The target was a DNA-binding response regulator from Betaproteobacteria.

Target sequence: MHSKPGEPILPRVYLIDDDPVITFLLADLVESVELPYAVFNSAASFLQQDLSILAGCIVTDVRMPGMSGLELQDELRQRQIDMPIIFISSYPEVPSVVRAMRGGALDFFQKPFSTQQVLDRIQQGLRIDKERAEIQARSREIGERMALLTPREREVLAGVFEGKLTKTIAQELNISQRTAETYRHLIMQKLRAGSLAELVRMAVEFIPGKPGYSAHKSDSIEQ

Starting minibinder sequence: MSDEELEKKAKKKLREAVRLFEEGMEKLKNSDDDDDDDKKARKIIGAAVLAILEYYYFRYLLSQRRKARRRRRRRRRRRRRRR

Nothing here was measured; every structure and every outcome was a computed prediction.

In the first step, upon the binder mutations Leu14→Tyr and Arg74→Ala, the complex was predicted to form about as readily as before. Leu14, in helix 1, had rested against the target's Pro208, whereas the tyrosine only grazed target Lys210, and the binder shifted. Position 74, in helix 2, had no lasting contact in either form. The starting design remained the template, the best design so far and the one on which the next mutations were made.

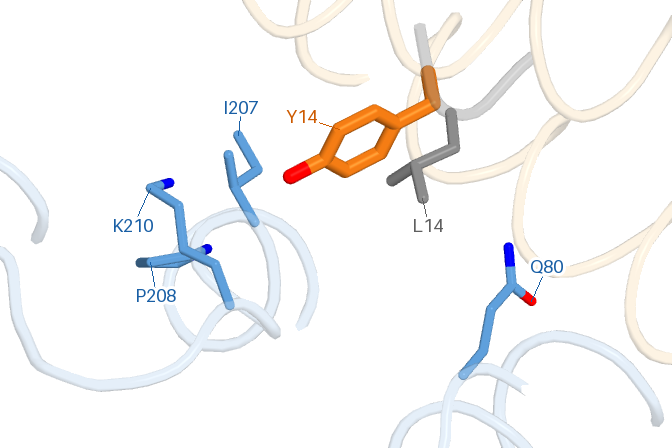
Leu14→Tyr, with the old side chain in gray, the new one in orange, and target residues Gln80, Ile207, Pro208 and Lys210 in blue. The close-ups each come from a single predicted structure, whose polar contacts are dashed; only those that persist from model to model count as bonds in the text.

The binder was next modified through Tyr57→Ser and Arg66→Pro, both in helix 2, and its predicted affinity fell. Tyr57 had covered the target's Met146 and Ala147; serine kept Met146 and hydrogen-bonded to target Arg154, but lost Ala147. The binder moved, and its Arg70 lost a salt bridge to target Asp50. Arg66 had made no stable contact, but proline tends to disrupt helices, so either mutation could have been responsible.

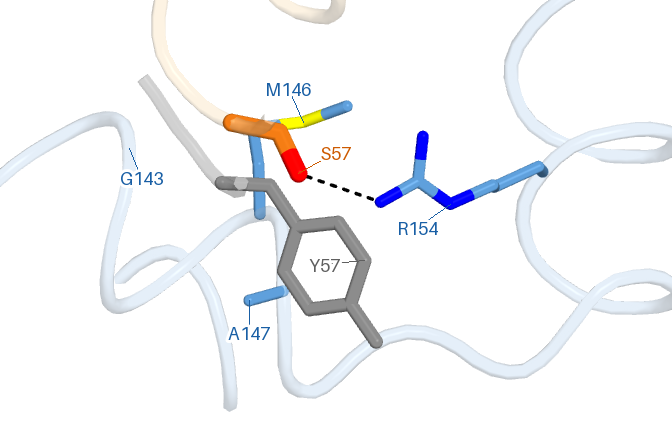
Tyr57→Ser beside target Met146, Ala147 and Arg154.

Leu50→Met with Arg66→Lys had no clear effect on predicted binding. In helix 2, methionine lay against the same target residues as leucine, Leu157, Ala158 and Phe161, which suggested that this nonpolar patch accepted either side chain. Position 66 stayed out of contact, and the template was unchanged.

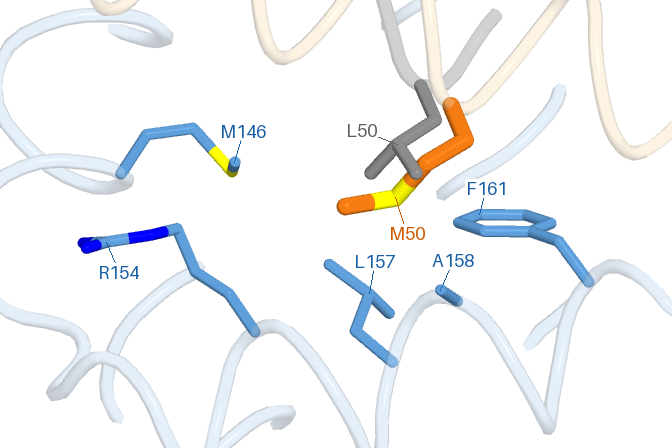
Leu50→Met beside target Leu157, Ala158 and Phe161.

In the fourth step, Phe21→Trp and Val49→Thr rendered the modelled binder stickier toward the target. Phe21, in helix 1, had touched only target Ile207, while the larger tryptophan also reached Val204 and Lys210. In helix 2, threonine, which is branched like valine, preserved the contacts with target Phe161 and Val200. The wider reach of the ring was a possible explanation, but neither mutation was tested alone. Both entered the template.

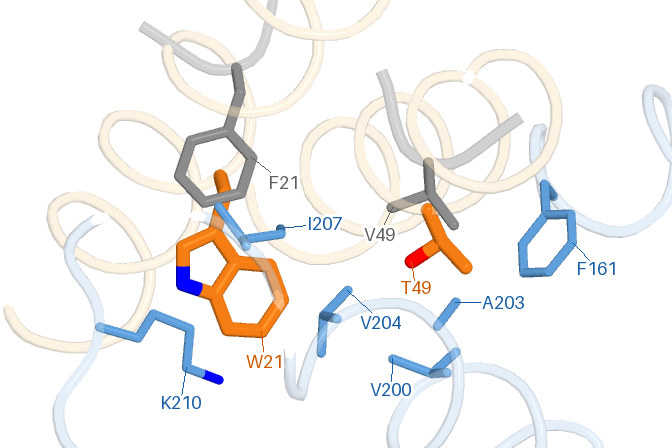
Val49→Thr and Phe21→Trp with target Phe161, Val200, Val204, Ile207 and Lys210.

With Trp21→Phe and Tyr57→Met, predicted binding went up. The restored phenylalanine now sat on the target's Val200 and Val204. Methionine kept the tyrosine's contacts in this template, target Met146, Ala147 and Arg154, though not its hydrogen bond to Arg154. Next door, the binder's Tyr56 gained hydrogen bonds to the target backbone at Phe206 and Ile207. A flexible nonpolar side chain at 57 may have let the helix settle better, although its share could not be separated from the reversal at 21. This design, still carrying Thr49, became the template.

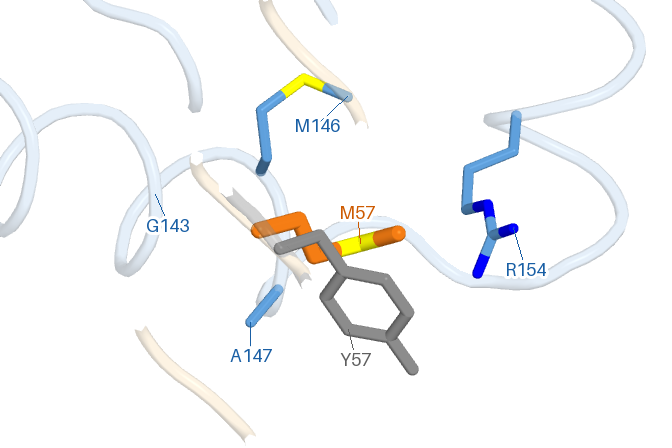
Tyr57→Met beside target Met146, Ala147 and Arg154.

Upon Met25→Thr and Lys67→Thr, the complex was predicted to form less readily. Met25, in helix 1, had leaned on target Ile221, and Lys67, in helix 2, had touched target Pro5 and hydrogen-bonded to its backbone. Neither threonine held a contact, probably because the short side chain could not span the same distance. The pair was discarded.

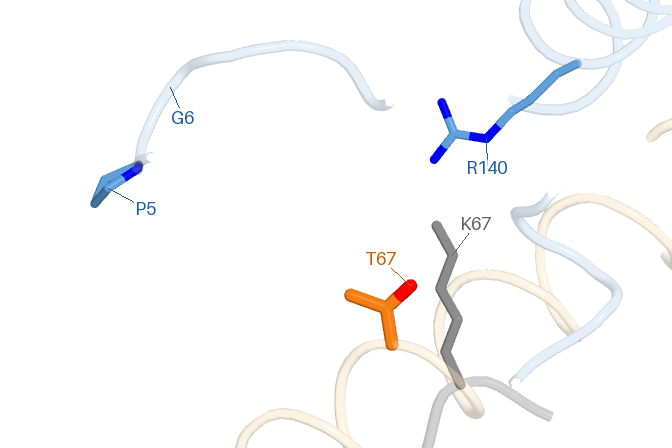
Lys67→Thr near target Pro5, Gly6 and Arg140.

The seventh step modified the binder through Lys13→Glu, Tyr56→His and Arg59→Tyr, and its predicted affinity rose. Position 13, in helix 1, engaged the target neither before nor after. In helix 2, histidine kept the tyrosine's place against target Ser139, Ile142 and Ala203. It retained the hydrogen bond to the Ala203 backbone, gave up those to Phe206 and Ile207, and added one to Ser139.

Arg59 had lacked a stable partner, but Tyr59 lay across the target's Gln136, Ser139, Arg140 and Pro208 and hydrogen-bonded to Gln136. Rings bearing polar groups plausibly suited this partly polar surface, since they can cover it and bond to it at once. No single mutation could be credited, and all three joined the template.

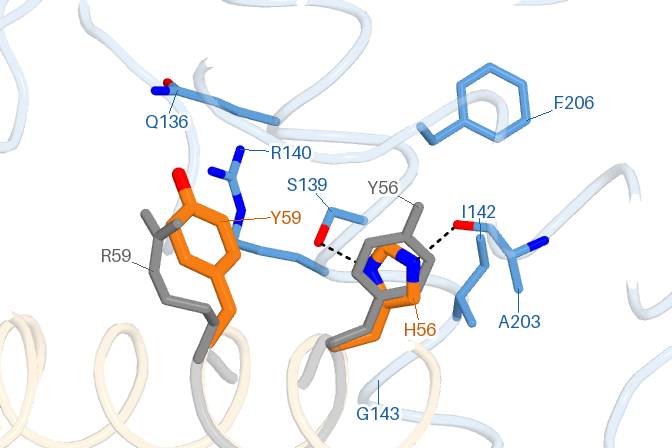
Tyr56→His and Arg59→Tyr among target Gln136, Ser139, Arg140, Ile142 and Ala203.

The combination of Lys11→Gln, Glu22→Gln and Tyr60→Ile was unfavorable for predicted binding. In helix 1, position 11 lost its hydrogen bond to target Gln80, and position 22 let go of target Tyr213. In helix 2, Tyr60 had stretched over the target's Arg140, Gly143, Glu144 and Ala147, and isoleucine fell short of Ala147. Each mutation removed something, so the cause remained uncertain, and none was kept.

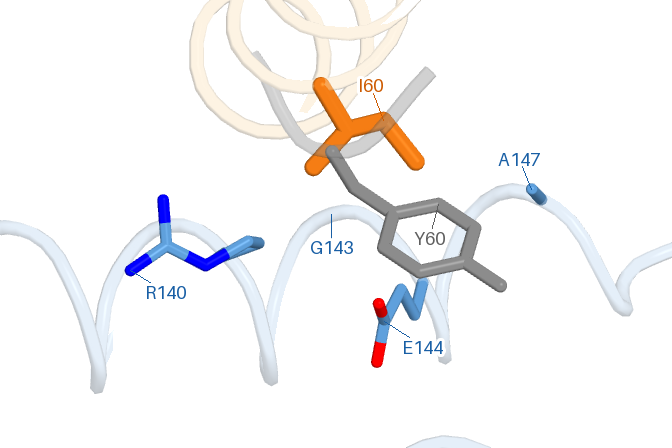
Tyr60→Ile against target Arg140, Gly143, Glu144 and Ala147.

In the ninth step, His56→Val, Tyr59→Asn and Tyr60→Arg rendered the modelled binder far less sticky toward the target. Valine still touched target Ser139 and Ile142 and picked up Phe206, but could make neither of the histidine's hydrogen bonds. Asn59 lost all of the tyrosine's contacts, and Arg60 retained only target Arg140, a residue of like charge. The binder shifted, and removing three neighboring rings together had probably cost it a major support. The template stood.

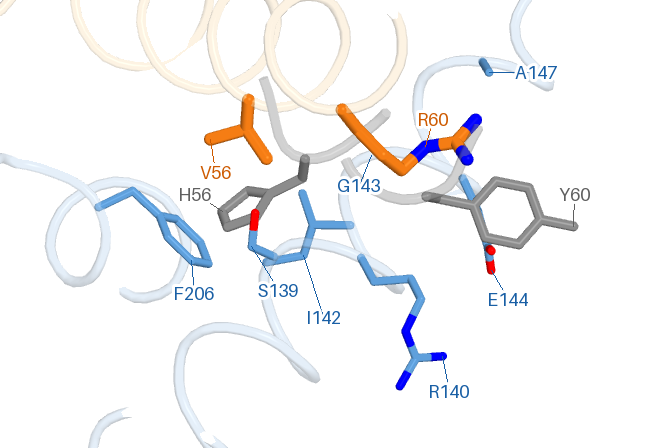
His56→Val and Tyr60→Arg with target Ser139, Arg140, Ile142, Glu144 and Phe206.

With Tyr60→Asn and Arg66→Pro, predicted binding went down. The small asparagine reached target Arg140 and Gly143 but no longer Glu144 or Ala147. Arg66 had only brushed target Ser52, yet further along the helix the binder's Arg70 left target Asp50 and Ile53, and its Arg73 lost a salt bridge to Asp50. Both reduced coverage at 60 and a helix distorted by proline were plausible causes, and neither mutation was retained.

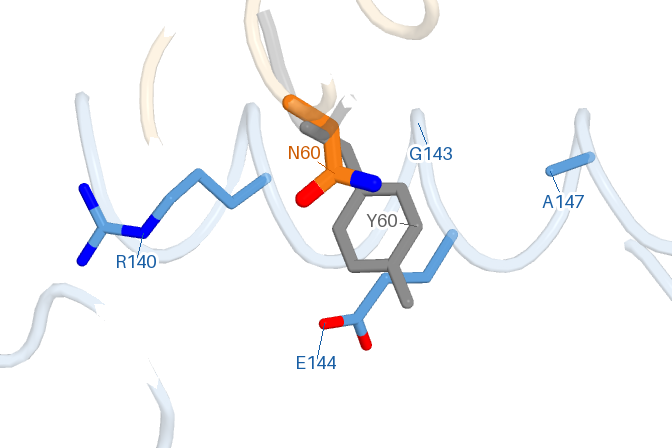
Tyr60→Asn against target Arg140, Gly143, Glu144 and Ala147.

Upon Thr49→Ala and Tyr59→Ser, the complex was expected to form less readily. Alanine held on to target Phe161 but lost Val200, which both valine and threonine had reached. Serine made none of Tyr59's contacts, presumably because its hydroxyl sat too close to the binder backbone to replace one carried on a ring. The binder also moved on the target, and the pair was set aside.

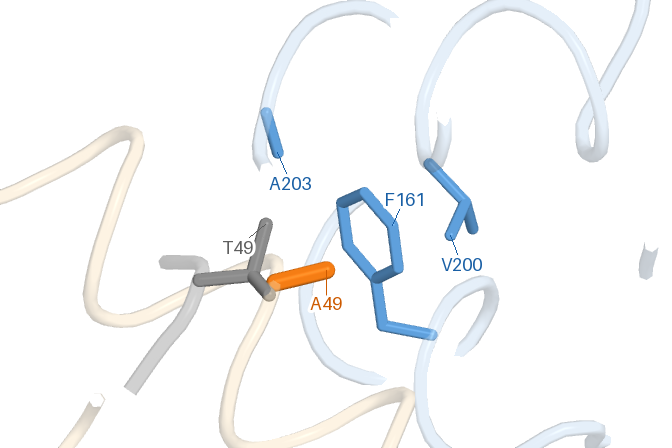
Thr49→Ala beside target Phe161, Val200 and Ala203.

The binder was then modified through His56→Ile and Tyr60→Leu, and its predicted affinity fell steeply. Like valine before it, isoleucine at 56 traded target Ala203 for Phe206 and lost both hydrogen bonds, while leucine at 60 missed target Ala147. The binder shifted, and its Tyr55 came away from target Pro208. Since Tyr59 was still present, the result suggested that nonpolar bulk could not stand in for the polar rings at 56 and 60 together. The template was kept.

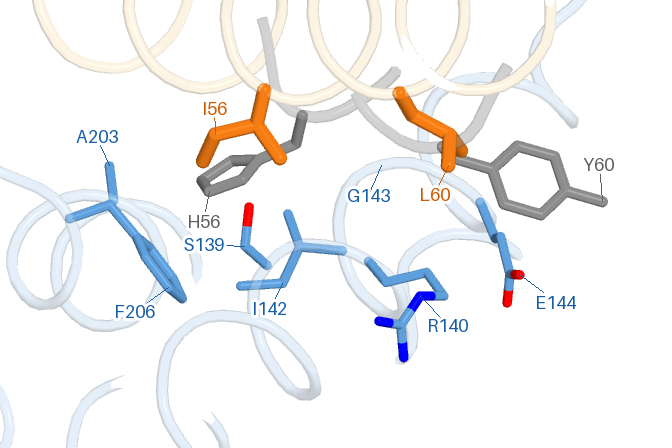
His56→Ile and Tyr60→Leu with target Ser139, Arg140, Ile142, Glu144, Ala203 and Phe206.

Asp33→Gly with Tyr59→Ser was unfavorable for computed binding. Position 33 lay in a binder loop and had no lasting contact either way. Ser59 again gave up target Gln136, Ser139, Arg140 and Pro208, and again the binder changed position. Two setbacks sharing this mutation pointed toward the lost tyrosine, although glycine might also have loosened the loop. Both mutations were dropped.

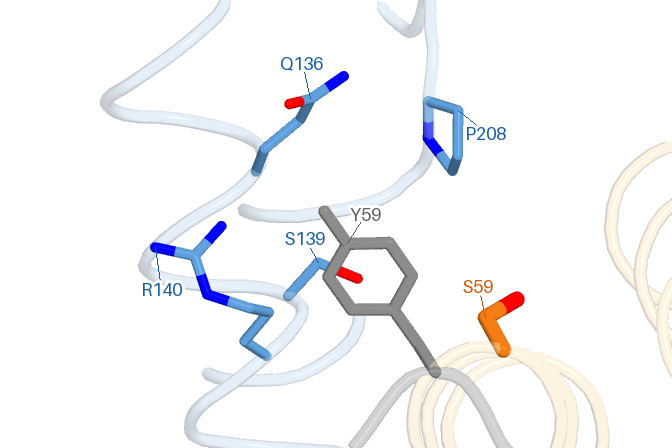
Tyr59→Ser near target Gln136, Ser139, Arg140 and Pro208.

In the fourteenth step, Leu14→Ile and His56→Phe left the binder less sticky toward the target in the prediction. Position 14 lost its contact with target Ile207. Phenylalanine at 56 touched the histidine's partners as well as target Phe206 and Ile207, but made no hydrogen bonds, and the binder's Tyr59 no longer lay snugly on target Gln136 and Ser139. A ring alone thus seemed insufficient at 56, though the change at 14 may have contributed. The template stayed as it was.

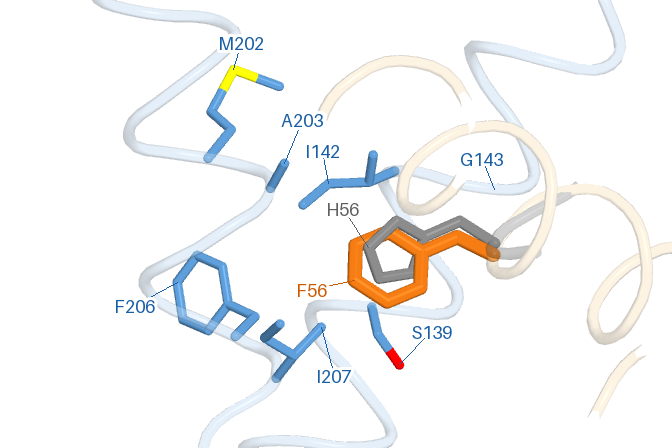
His56→Phe among target Ser139, Ile142, Ala203, Phe206 and Ile207.

With Lys8→Ala, Lys11→Gln and Phe21→Met, all in helix 1, predicted binding went down sharply. Position 8 had no contact to lose, whereas position 11 parted from target Gln80. In this template Phe21 had bridged the target's Val200, Val204 and Ile221, and methionine kept only Val204. In helix 2, the binder's Leu53 lost target Leu199 and its His56 lost target Ala203. The aromatic ring may therefore have helped seat both helices, but its role was not isolated. None of the three was carried forward.

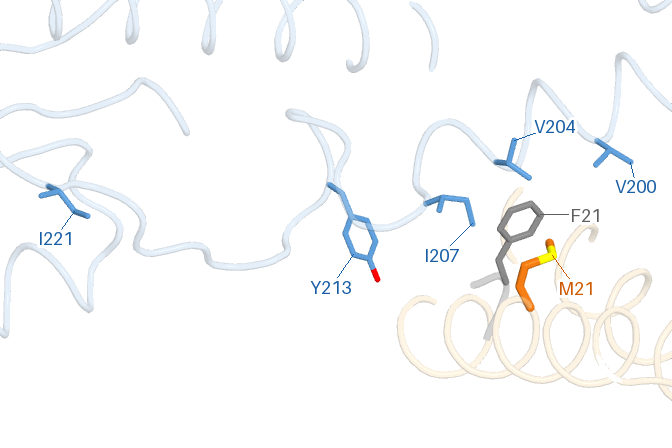
Phe21→Met beside target Val200, Val204 and Ile221.

Upon Ala47→Phe and Met57→Leu, both in helix 2, the complex was predicted to form about as readily as with the template. Ala47 had only skimmed target Phe161, and the larger ring found no lasting partner. Leucine matched the methionine's contacts with target Met146 and Ala147, suggesting that either medium-sized nonpolar side chain could serve at 57. The template was not replaced.

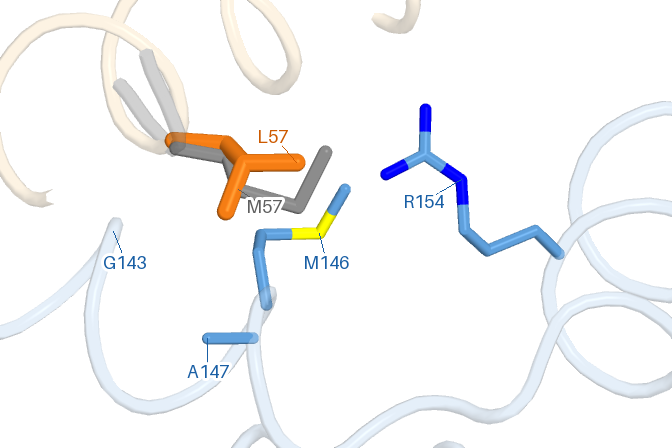
Met57→Leu beside target Met146, Ala147 and Arg154.

When the binder was modified through Phe21→Tyr and Leu53→Asn, its predicted affinity fell greatly. The variant could not be placed reliably on the target, so its contacts were unknown. In the template, Leu53 of helix 2 had nestled among the target's Met146, Phe161, Leu199 and Ala203, and Phe21 had also faced nonpolar residues. Burying an amide or a hydroxyl without a hydrogen-bond partner is costly, which offered a likely reason at either site. Both mutations were rejected.

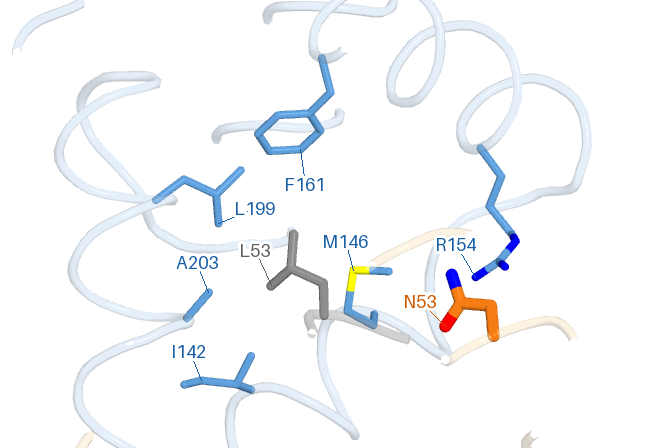
Leu53→Asn, laid onto the template's pose, among target Met146, Phe161, Leu199 and Ala203.

Lys11→Ala, Arg42→Lys and Lys67→Arg together had no clear effect on predicted binding. Alanine lost the hydrogen bond to target Gln80, while Lys42, in helix 2, gained one to target Gln223, which arginine had only grazed. Position 67 exchanged contact with target Gly6 for a faint touch on Pro5, and the binder's Arg73 lost its salt bridge to target Asp50. These outlying changes may have cancelled out or simply mattered little, and the template was retained.

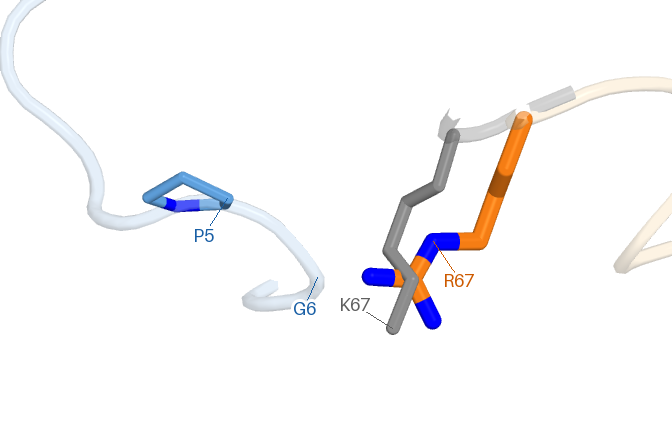
Lys67→Arg near target Pro5 and Gly6.

The best design overall was the one from the seventh step, which was predicted to bind far better than the start. It carried Lys13→Glu, Val49→Thr, Tyr56→His, Tyr57→Met and Arg59→Tyr, with position 21 back at phenylalanine.

Final sequence: MSDEELEKKAKKELREAVRLFEEGMEKLKNSDDDDDDDKKARKIIGAATLAILEYHMFYYLLSQRRKARRRRRRRRRRRRRRR

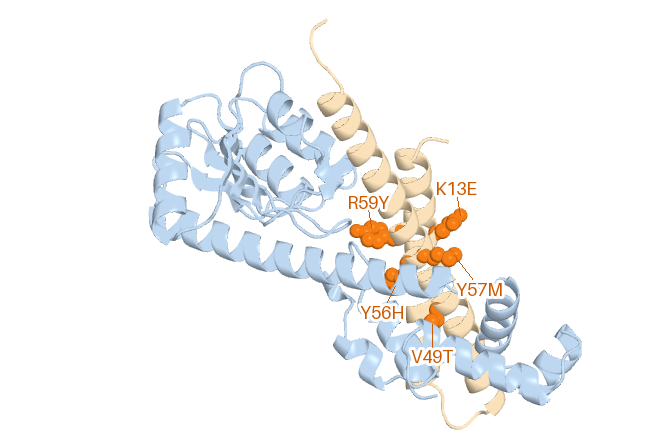
The whole final complex, with the target in pale blue, the binder in pale orange, and the side chains that differ from the start as orange spheres.

Against this target, the predictions favored a nonpolar core carried by binder helix 2. Leu53 sat among the target's Met146, Phe161, Leu199 and Ala203, flanked on the binder by Ile52 and by leucine or methionine at 50 and 57. A branched side chain at 49, threonine in the best design, spanned target Phe161 and Val200. From helix 1, the favored support was a largely nonpolar aromatic ring at 21, with phenylalanine covering target Val200, Val204 and Ile221.

Beside that core, the predictions favored polar rings on the binder: histidine at 56 to hydrogen-bond with target Ser139 and the Ala203 backbone, tyrosine at 59 to reach target Gln136, and tyrosine at 60 to lie along the target helix from Arg140 to Ala147. Although mutations always came in groups, the designs with weaker predicted binding suggested what to avoid: polar residues at 53, purely nonpolar ones at 56, short ones at 57 or 59, loss of the ring at 21 or 60, and proline within helix 2.